# Reading a minibinder interface, substitution by substitution

The binder covers a surface of helices and strands on a DUF3489 domain-containing protein from Paracoccaceae. Arginine and lysine side chains lie there among aromatic, aliphatic and polar ones.

Target sequence: MARTVKTKDDPATQPVEAPDATTTTTETAARTPRPGSKLAKVVELLEGGAGATIAEIMAATSWQQHTVRGAFAGSITKKLGRALTSEKIEGRGRVYRIAARQD

Starting design, a 71-residue minibinder: SSGRMSADEVDRESIEAYAEIGKARERGNPEAEELIRILDRADRPYLKDESEETIEALAGAIEYVRRRLAQ

This is the structural model for those sequences.
């Protein structure tokens, strides 16, 4: 009985080729977001000289607040490996930026 | 400092707490969705107005989330 399990379309049914937990897609996805994606837009805003507030990112992506917060943690810092900083700027609010790593 | 979190510190800790919940969700923790809602309830007022009150509420929500995840 145990030996007949492997004769079906088991390899095609198994979602092992691109497990999300390992992030083994392309290093381009881990280091640089796809051009045109909402994540790419967020990175452009955060790398820009002006940075971005949460409200600005929500408007640019149509994301909810918790989605932006999760993207900061899961996509920016974890997948892209970028350091995220913020500071309160008078007249604008809390502005987020991606810190450059040069040294 | 050790007794009081600044806005900079609590903001950073909030982002980390969302990451911690996200990892728990990936592992099938049934509390993850509720913990996101709890964190959002404190995070939303904080992002709108960084007052001492909203900072303290967010810090408390972060502590609560971390305690639930540590069980």
């Amino acid at each position: 009985m145990a030996r007949t399990v492997k004769t079906k379309d088991d390899p095609a049914t198994q979602p092992v080729e691109a497990p999300d937990a390992t992030t083994t897609t392309t290093e381009t996805a881990a280091r640089t977001p796809r051009p045109g994606s909402k994540l790419a837009k967020v990175v452009e805003l955060l790398e820009g000289g002006a940075g971005a507030t949460i409200a600005e990112i929500m408007a640019a992506t149509s994301w909810q607040q918790h989605t932006v917060r999760g993207a900061f943690a899961g996509s920016i810092t974890k997948k892209l490996g970028r350091a995220l900083t913020s500071e309160k700027i008078e007249g604008r609010g809390r502005v987020y930026r991606i810190a450059a790593r040069q040294d | 400092s050790s007794g009081r979190m600044s806005a900079d510190e609590v903001d950073r800790e909030s982002i980390e707490a969302y990451a911690e919940i996200g990892k728990a969700r990936e592992r099938g923790n049934p509390e993850a969705e509720e913990l996101i809602r709890i964190l959002d309830r404190a995070d939303r007022p904080y992002l709108k107005d960084e007052s001492e009150e909203t900072i303290e509420a967010l810090a408390g929500a972060i502590e609560y989330v971390r305690r639930r995840l540590a069980q």

All structures and binding changes here come from a computational model's assessment of predicted interfaces, not from measurement. Each mutant is compared with the parent, the best design up to that point. Substitutions always refer to the binder.

## 1. E50Y

The binder's loop residue Glu50 rests against the target's Arg94 and forms a salt bridge with it. What is the call on E50Y: keep, cut or indifferent?

Indifferent; predicted binding is flat, and the parent stays. Tyr50 lies against the target's Lys88 and Arg94 and hydrogen-bonds to the Arg94 backbone, which may offset the lost charge pair.

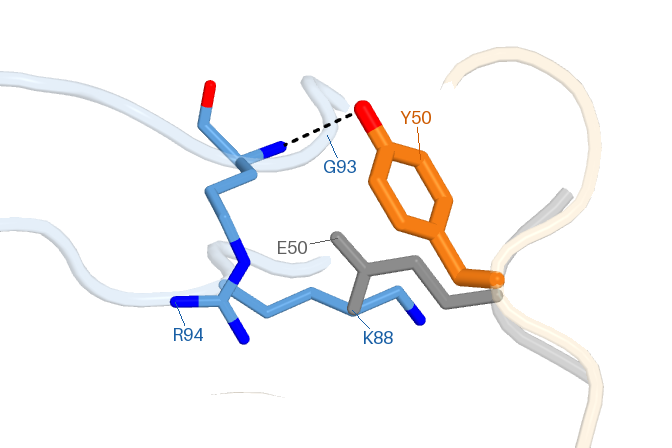
E50Y near the target's Lys88, Gly93 and Arg94, with the old side chain gray, the new one orange and target residues blue. These views use one predicted model apiece and draw its polar contacts as dashes; the discussion ignores those that don't recur across predictions.

## 2. A19T/Y46G/E50R

Ala19, in the binder's first helix, grazes the target's Ala73. Tyr46, in the second, hydrogen-bonds to the target's Arg94, the partner of Glu50. Does this mutant attach better than the parent?

No, it is predicted to attach far less well, and the model finds no reliable placement for it. Removing Tyr46 and putting a positive charge beside Arg94 are both plausible causes, but the substitutions cannot be judged separately.

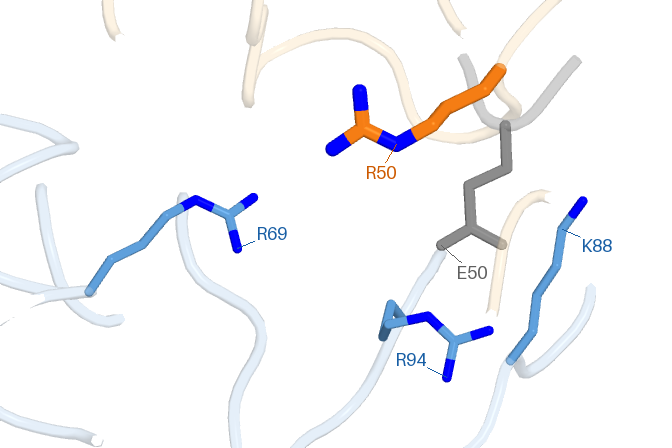
E50R with the target's Arg69, Lys88 and Arg94.

## 3. D11M

Asp11, in the binder's first helix, forms a salt bridge with the target's Arg69, hydrogen-bonds to Tyr96 and nestles against Arg94 and Tyr96. Is D11M a gain, a loss or a wash?

A large predicted loss. Met11 touches the target's Ser86, Arg94 and Tyr96, but the salt bridge and hydrogen bond disappear, and the binder's Ile15 loses contact with Arg69 and Phe72. Nonpolar contact seems a poor replacement for a carboxylate between arginines.

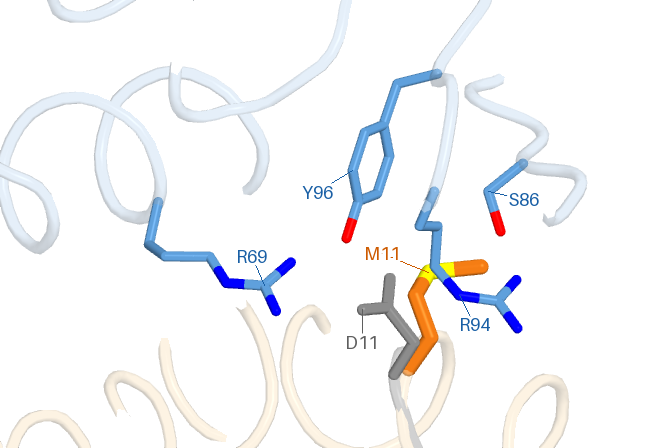
D11M with the target's Arg69, Ser86, Arg94 and Tyr96.

## 4. D11S/E26M/L47M

Besides Asp11, this mutant changes Glu26, a first-helix residue with no lasting target contact, and Leu47, which sits in the second helix against the target's Ile54 and Gln65. Does it reduce affinity?

Yes, predicted affinity falls sharply. Met47 keeps leucine's partners and Met26 stays off the interface, while Ser11 hydrogen-bonds to the target's Arg94 but gives up Arg69 and Tyr96. That makes position 11 the likeliest cause, though it is not isolated here.

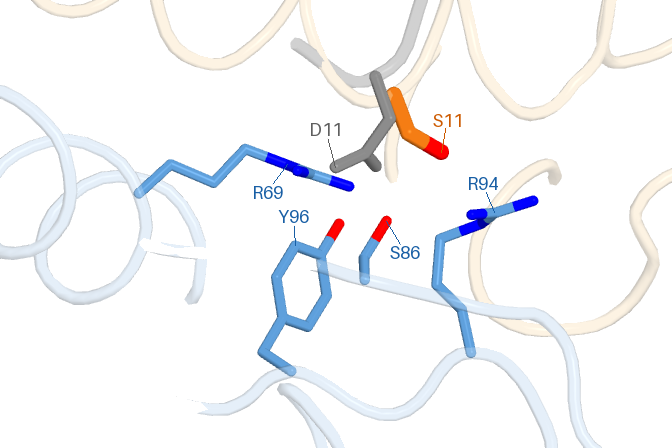
D11S with the target's Arg69, Ser86, Arg94 and Tyr96.

## 5. D11Q

Glutamine is polar but lacks the charge with which Asp11 pairs with the target's Arg69. Does D11Q improve or worsen binding?

It worsens predicted binding. Gln11 hydrogen-bonds to the target's Ser86 and Tyr96 and still lies against Arg94. Neutral hydrogen bonds apparently cannot make up for the salt bridge.

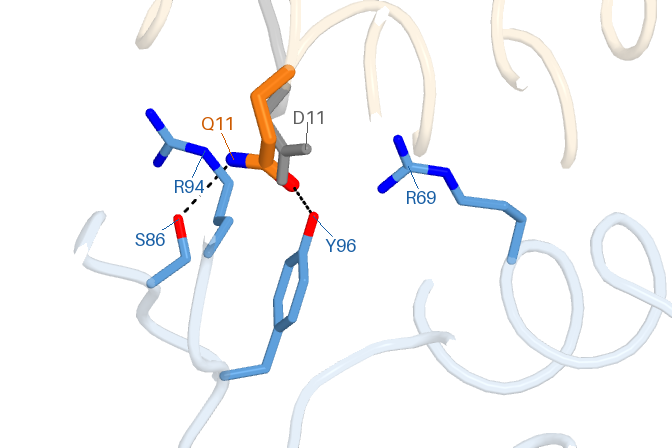
D11Q with the target's Arg69, Ser86, Arg94 and Tyr96.

## 6. I15F

Ile15, in the binder's first helix, fits against the target's Arg69, Phe72 and Ala73. Should I15F be kept or cut, or does it make no difference?

Cut it; predicted binding worsens. Phe15 retains Arg69 and Phe72 and reaches the target's Leu84 and Tyr96, but leaves Ala73. The ring may be too bulky to sit well here, despite its longer reach.

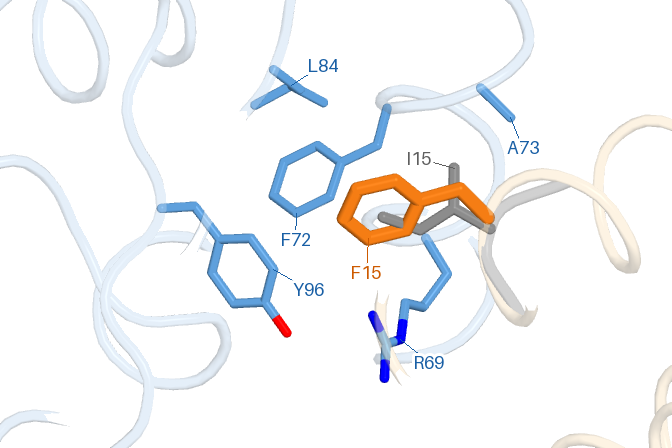
I15F with the target's Arg69, Phe72, Ala73, Leu84 and Tyr96.

## 7. Y18H

Tyr18, further along the same helix, leans on the target's His66 and Arg69. After Y18H, does the binder attach better?

Yes, it is predicted to attach better, and this mutant becomes the parent. His18 touches the same residues, while the hydrogen bond to the target's Gln65 passes from the binder's Asp43 to Asp40. That switch also occurs in the neutral E50Y mutant, so the contacts do not explain the gain.

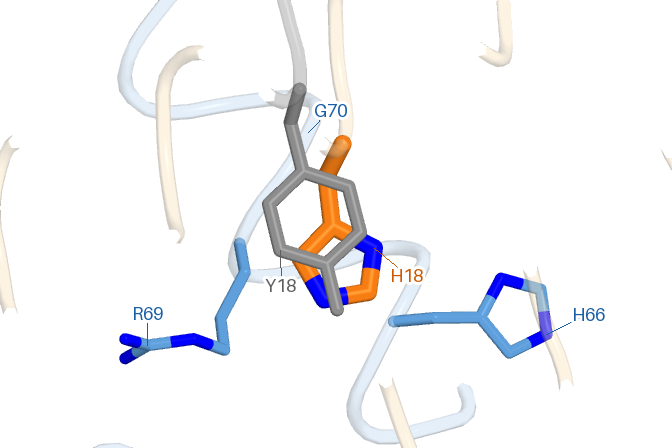
Y18H with the target's His66, Arg69 and Gly70.

## 8. D11G

In the new parent, Asp11 still engages the target's Arg69, Arg94 and Tyr96. Is removing its side chain a gain, a loss or a wash?

A large loss, the model predicts. Gly11 only brushes Arg69. The carboxylate's interactions are gone, and glycine's flexibility may also loosen the helix.

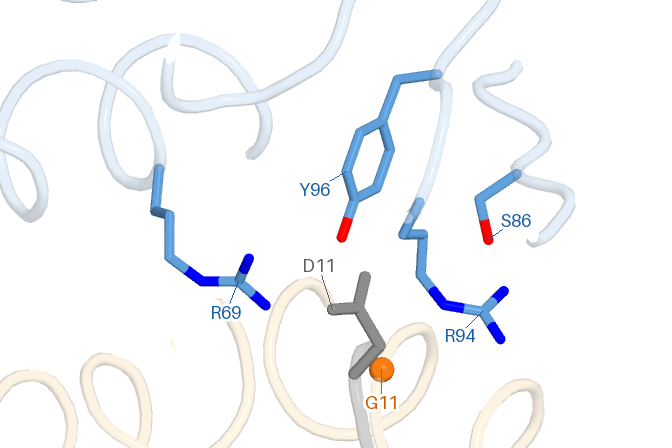
D11G with the target's Arg69, Ser86, Arg94 and Tyr96.

## 9. D11W

Tryptophan puts a large aromatic group where Asp11 meets the target's Arg69, Arg94 and Tyr96. Does D11W reduce affinity?

Yes, predicted affinity drops steeply, and no dependable bound arrangement emerges. Tryptophan can stack against arginine, but here it removes the charge and probably crowds the site.

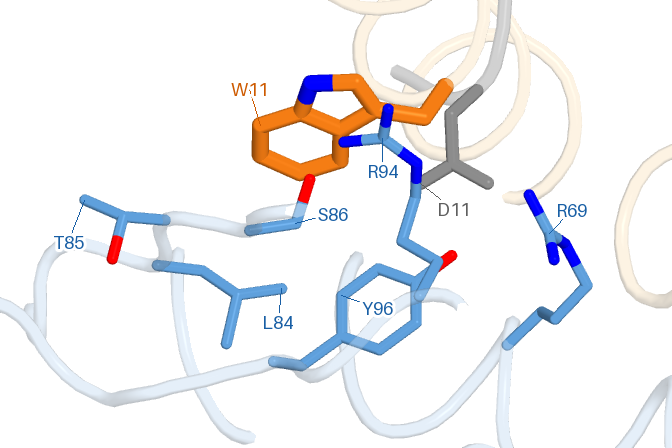
D11W with the target's Arg69, Leu84, Thr85, Ser86, Arg94 and Tyr96.

## 10. E50Y

The parent now carries His18, and its Glu50 forms a salt bridge with the target's Arg94. Does E50Y improve or worsen binding in this setting?

It greatly worsens predicted binding. Tyr50 touches the target's Lys88, Gly93 and Arg94 and again hydrogen-bonds to the Arg94 backbone. These contacts resemble those of mutant 1 and leave the difference unexplained. A substitution tolerated in one parent need not be tolerated in the next.

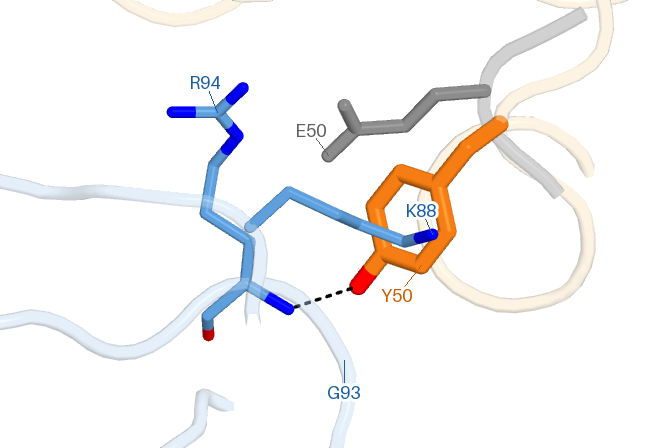
E50Y with the target's Lys88, Gly93 and Arg94.

## 11. D11Q

Glutamine again replaces Asp11, partner of the target's Arg69 and Tyr96, this time alongside His18. Keep, cut or indifferent?

Cut; predicted binding is far worse. Gln11 stays against Arg94 and keeps the hydrogen bond to Tyr96, but makes neither the salt bridge nor the Ser86 bond seen in mutant 5. The missing charge is again the likely cause.

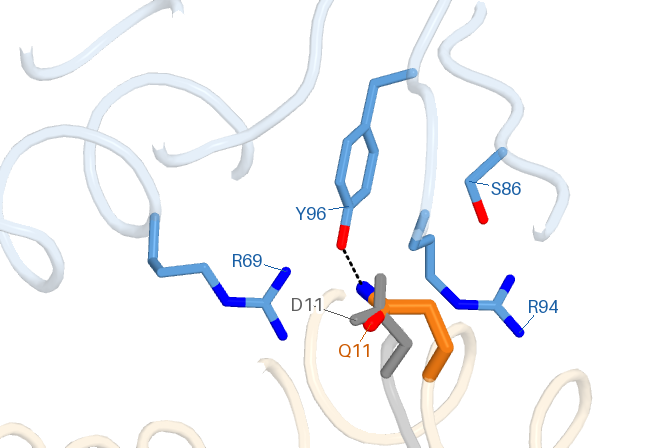
D11Q with the target's Arg69, Ser86, Arg94 and Tyr96.

## 12. I15Y

In this parent, Ile15 contacts the target's Phe72 and Ala73. Does the binder attach better after I15Y?

No, it is expected to attach less well. Tyr15 adds contact with the target's Arg69 and Leu84, but the binder's Ser14 loses its hydrogen bond to Arg69. As with phenylalanine, a large ring may disturb the fit around that arginine.

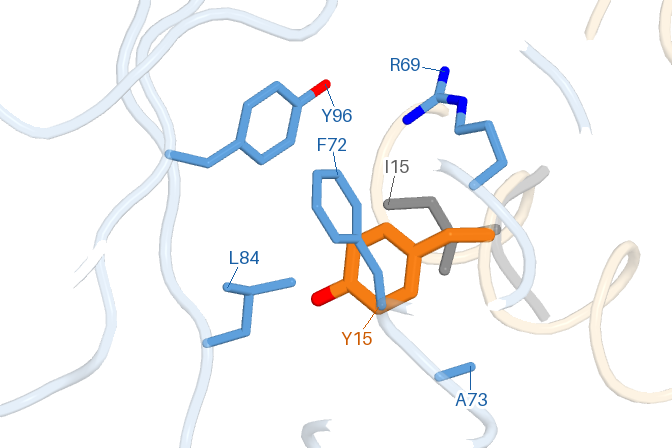
I15Y with the target's Arg69, Phe72, Ala73, Leu84 and Tyr96.

## 13. D11L

Leucine branches much like Asp11 but has no polar group to offer the target's Arg69 or Tyr96. Gain, loss or wash?

A large predicted loss, with no trustworthy model of the complex. Since a similar shape does not suffice, the carboxylate's chemistry is probably what counts.

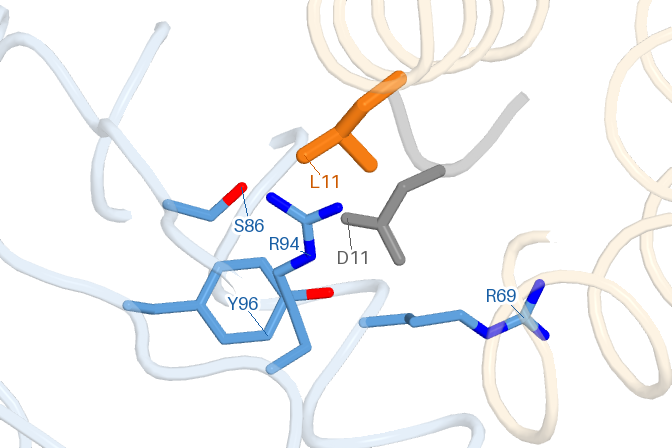
D11L with the target's Arg69, Ser86, Arg94 and Tyr96.

## 14. S14A

Ser14, in the binder's first helix, hydrogen-bonds to the target's Arg69. Does S14A reduce affinity?

No, it raises predicted affinity, and this mutant becomes the parent. Ala14 makes only glancing contact with Arg69, so the hydrogen bond appears dispensable. Alanine favors helices more than serine does, which may help in this parent, but no new contact accounts for the gain.

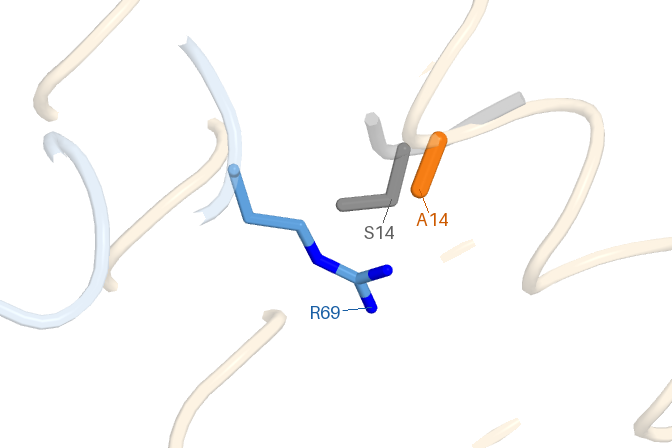
S14A with the target's Arg69.

## 15. L47F

Leu47, in the binder's second helix, rests against the target's Ile54 and Gln65. Does L47F improve or worsen binding?

It worsens predicted binding by a wide margin. Phe47 keeps both partners and extends to the target's Arg69 and Tyr96. Those residues also receive the binder's Asp11, so the ring may intrude on that polar network.

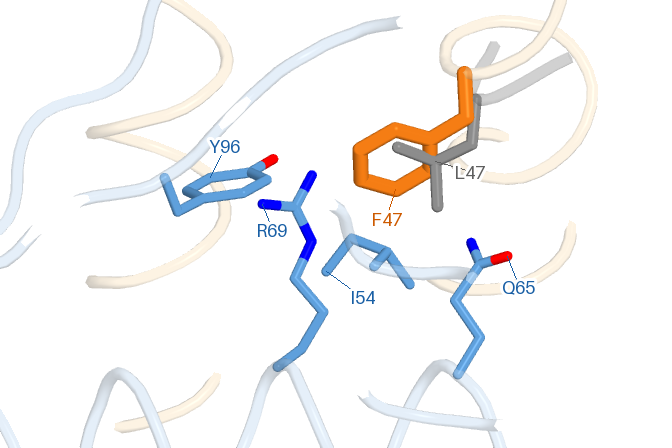
L47F with the target's Ile54, Gln65, Arg69 and Tyr96.

## 16. I15D/H18Y/G22L

Along the binder's first helix, Ile15 touches the target's Phe72 and Ala73, His18 touches Arg69, and Gly22 makes no consistent contact. What is the call on changing all three: keep, cut or indifferent?

Keep; predicted binding improves, and this mutant becomes the parent. Asp15 forms a salt bridge with Arg69 while staying against Phe72. The restored Tyr18 meets the target's His66 and Arg69, and Leu22 also reaches His66. The binder's Ala14 now sits against Arg69, and Asp11 adds a backbone hydrogen bond with it.

Extra negative charge beside Arg69 and nonpolar cover for His66 could both help, but no single substitution can take the credit.

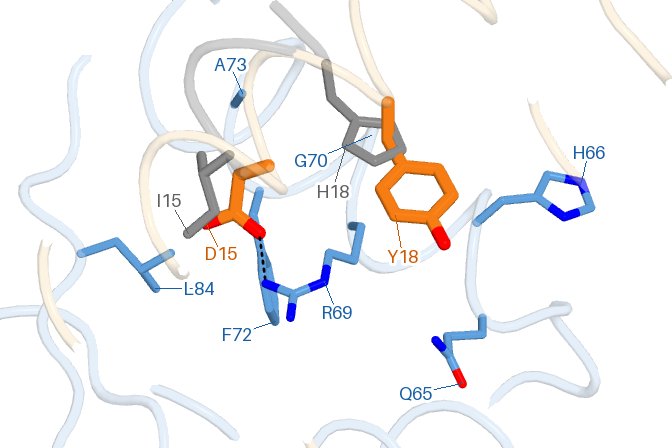
I15D and H18Y with the target's Gln65, His66, Arg69, Gly70, Phe72, Ala73 and Leu84.

## 17. D8T

Asp8, early in the binder's first helix, forms a salt bridge with the target's Arg94. After D8T, does the binder attach better?

No, it is predicted to attach about as before, so the parent stays. Thr8 scarcely reaches Arg94, and Asp11 also loses a salt bridge to that residue. However, the binder's Lys23 no longer sits close to the target's Lys78, and relief of that repulsion may balance the losses.

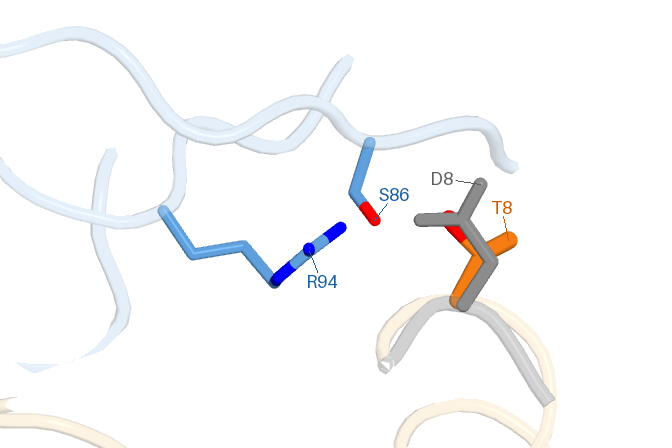
D8T with the target's Ser86 and Arg94.

## 18. A14S

Ala14 now lies against the target's Arg69, with the binder's Asp15 next to it. Is a return to serine a gain, a loss or a wash?

A predicted wash, and the parent stays. Ser14 keeps the contact and regains its hydrogen bond to Arg69. That bond again seems to add little, and alanine's earlier advantage evidently depends on its surroundings.

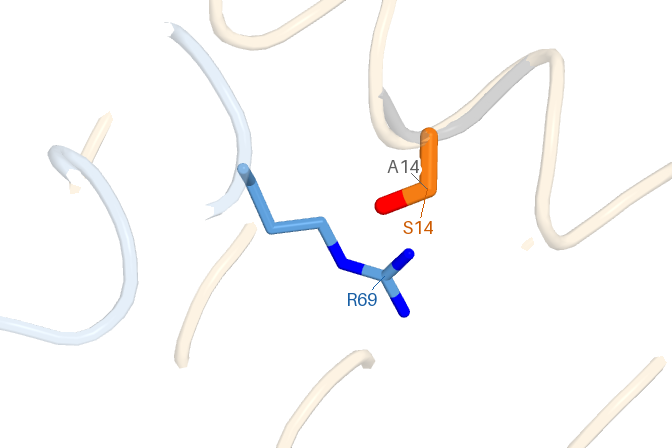
A14S with the target's Arg69.

## The best design and what the target wants

Mutant 16 is the best overall. It differs from the start by S14A/I15D/G22L, since position 18 has returned to tyrosine. Its interface is modelled with confidence, and its predicted binding is far better than the starting design's.

Final sequence: SSGRMSADEVDREADEAYAEILKARERGNPEAEELIRILDRADRPYLKDESEETIEALAGAIEYVRRRLAQ

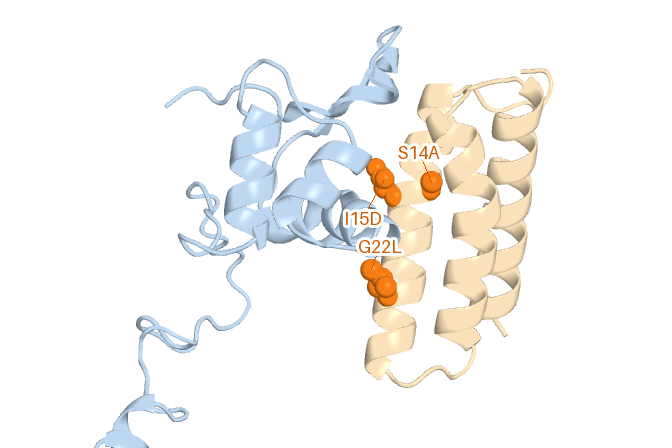
The whole final complex, with the target pale blue, the binder pale orange and side chains that differ from the start as orange spheres.

Above all, the predictions favor acidic side chains facing the target's Arg69 and Arg94. The binder's Asp11 pairs with both and hydrogen-bonds to Tyr96, and every replacement tried, whether small, polar or hydrophobic, fares worse. The binder's Asp15 and Asp43 also pair with Arg69, while Glu50, Tyr46 and Asp8 engage Arg94. Glu50 is the safer choice in the loop, whereas Asp8 can give way to threonine.

Around this charged center, the best design sets Tyr18, Leu22 and Ile36 against the target's His66, and Leu47 against Ile54 and Gln65. Histidine also serves at binder position 18 in an earlier parent, and position 14 suits a small residue, alanine or serine.

The predictions argue against removing the charge at binder position 11 and against aromatic rings at 15 or 47, even though those rings touch more of the target.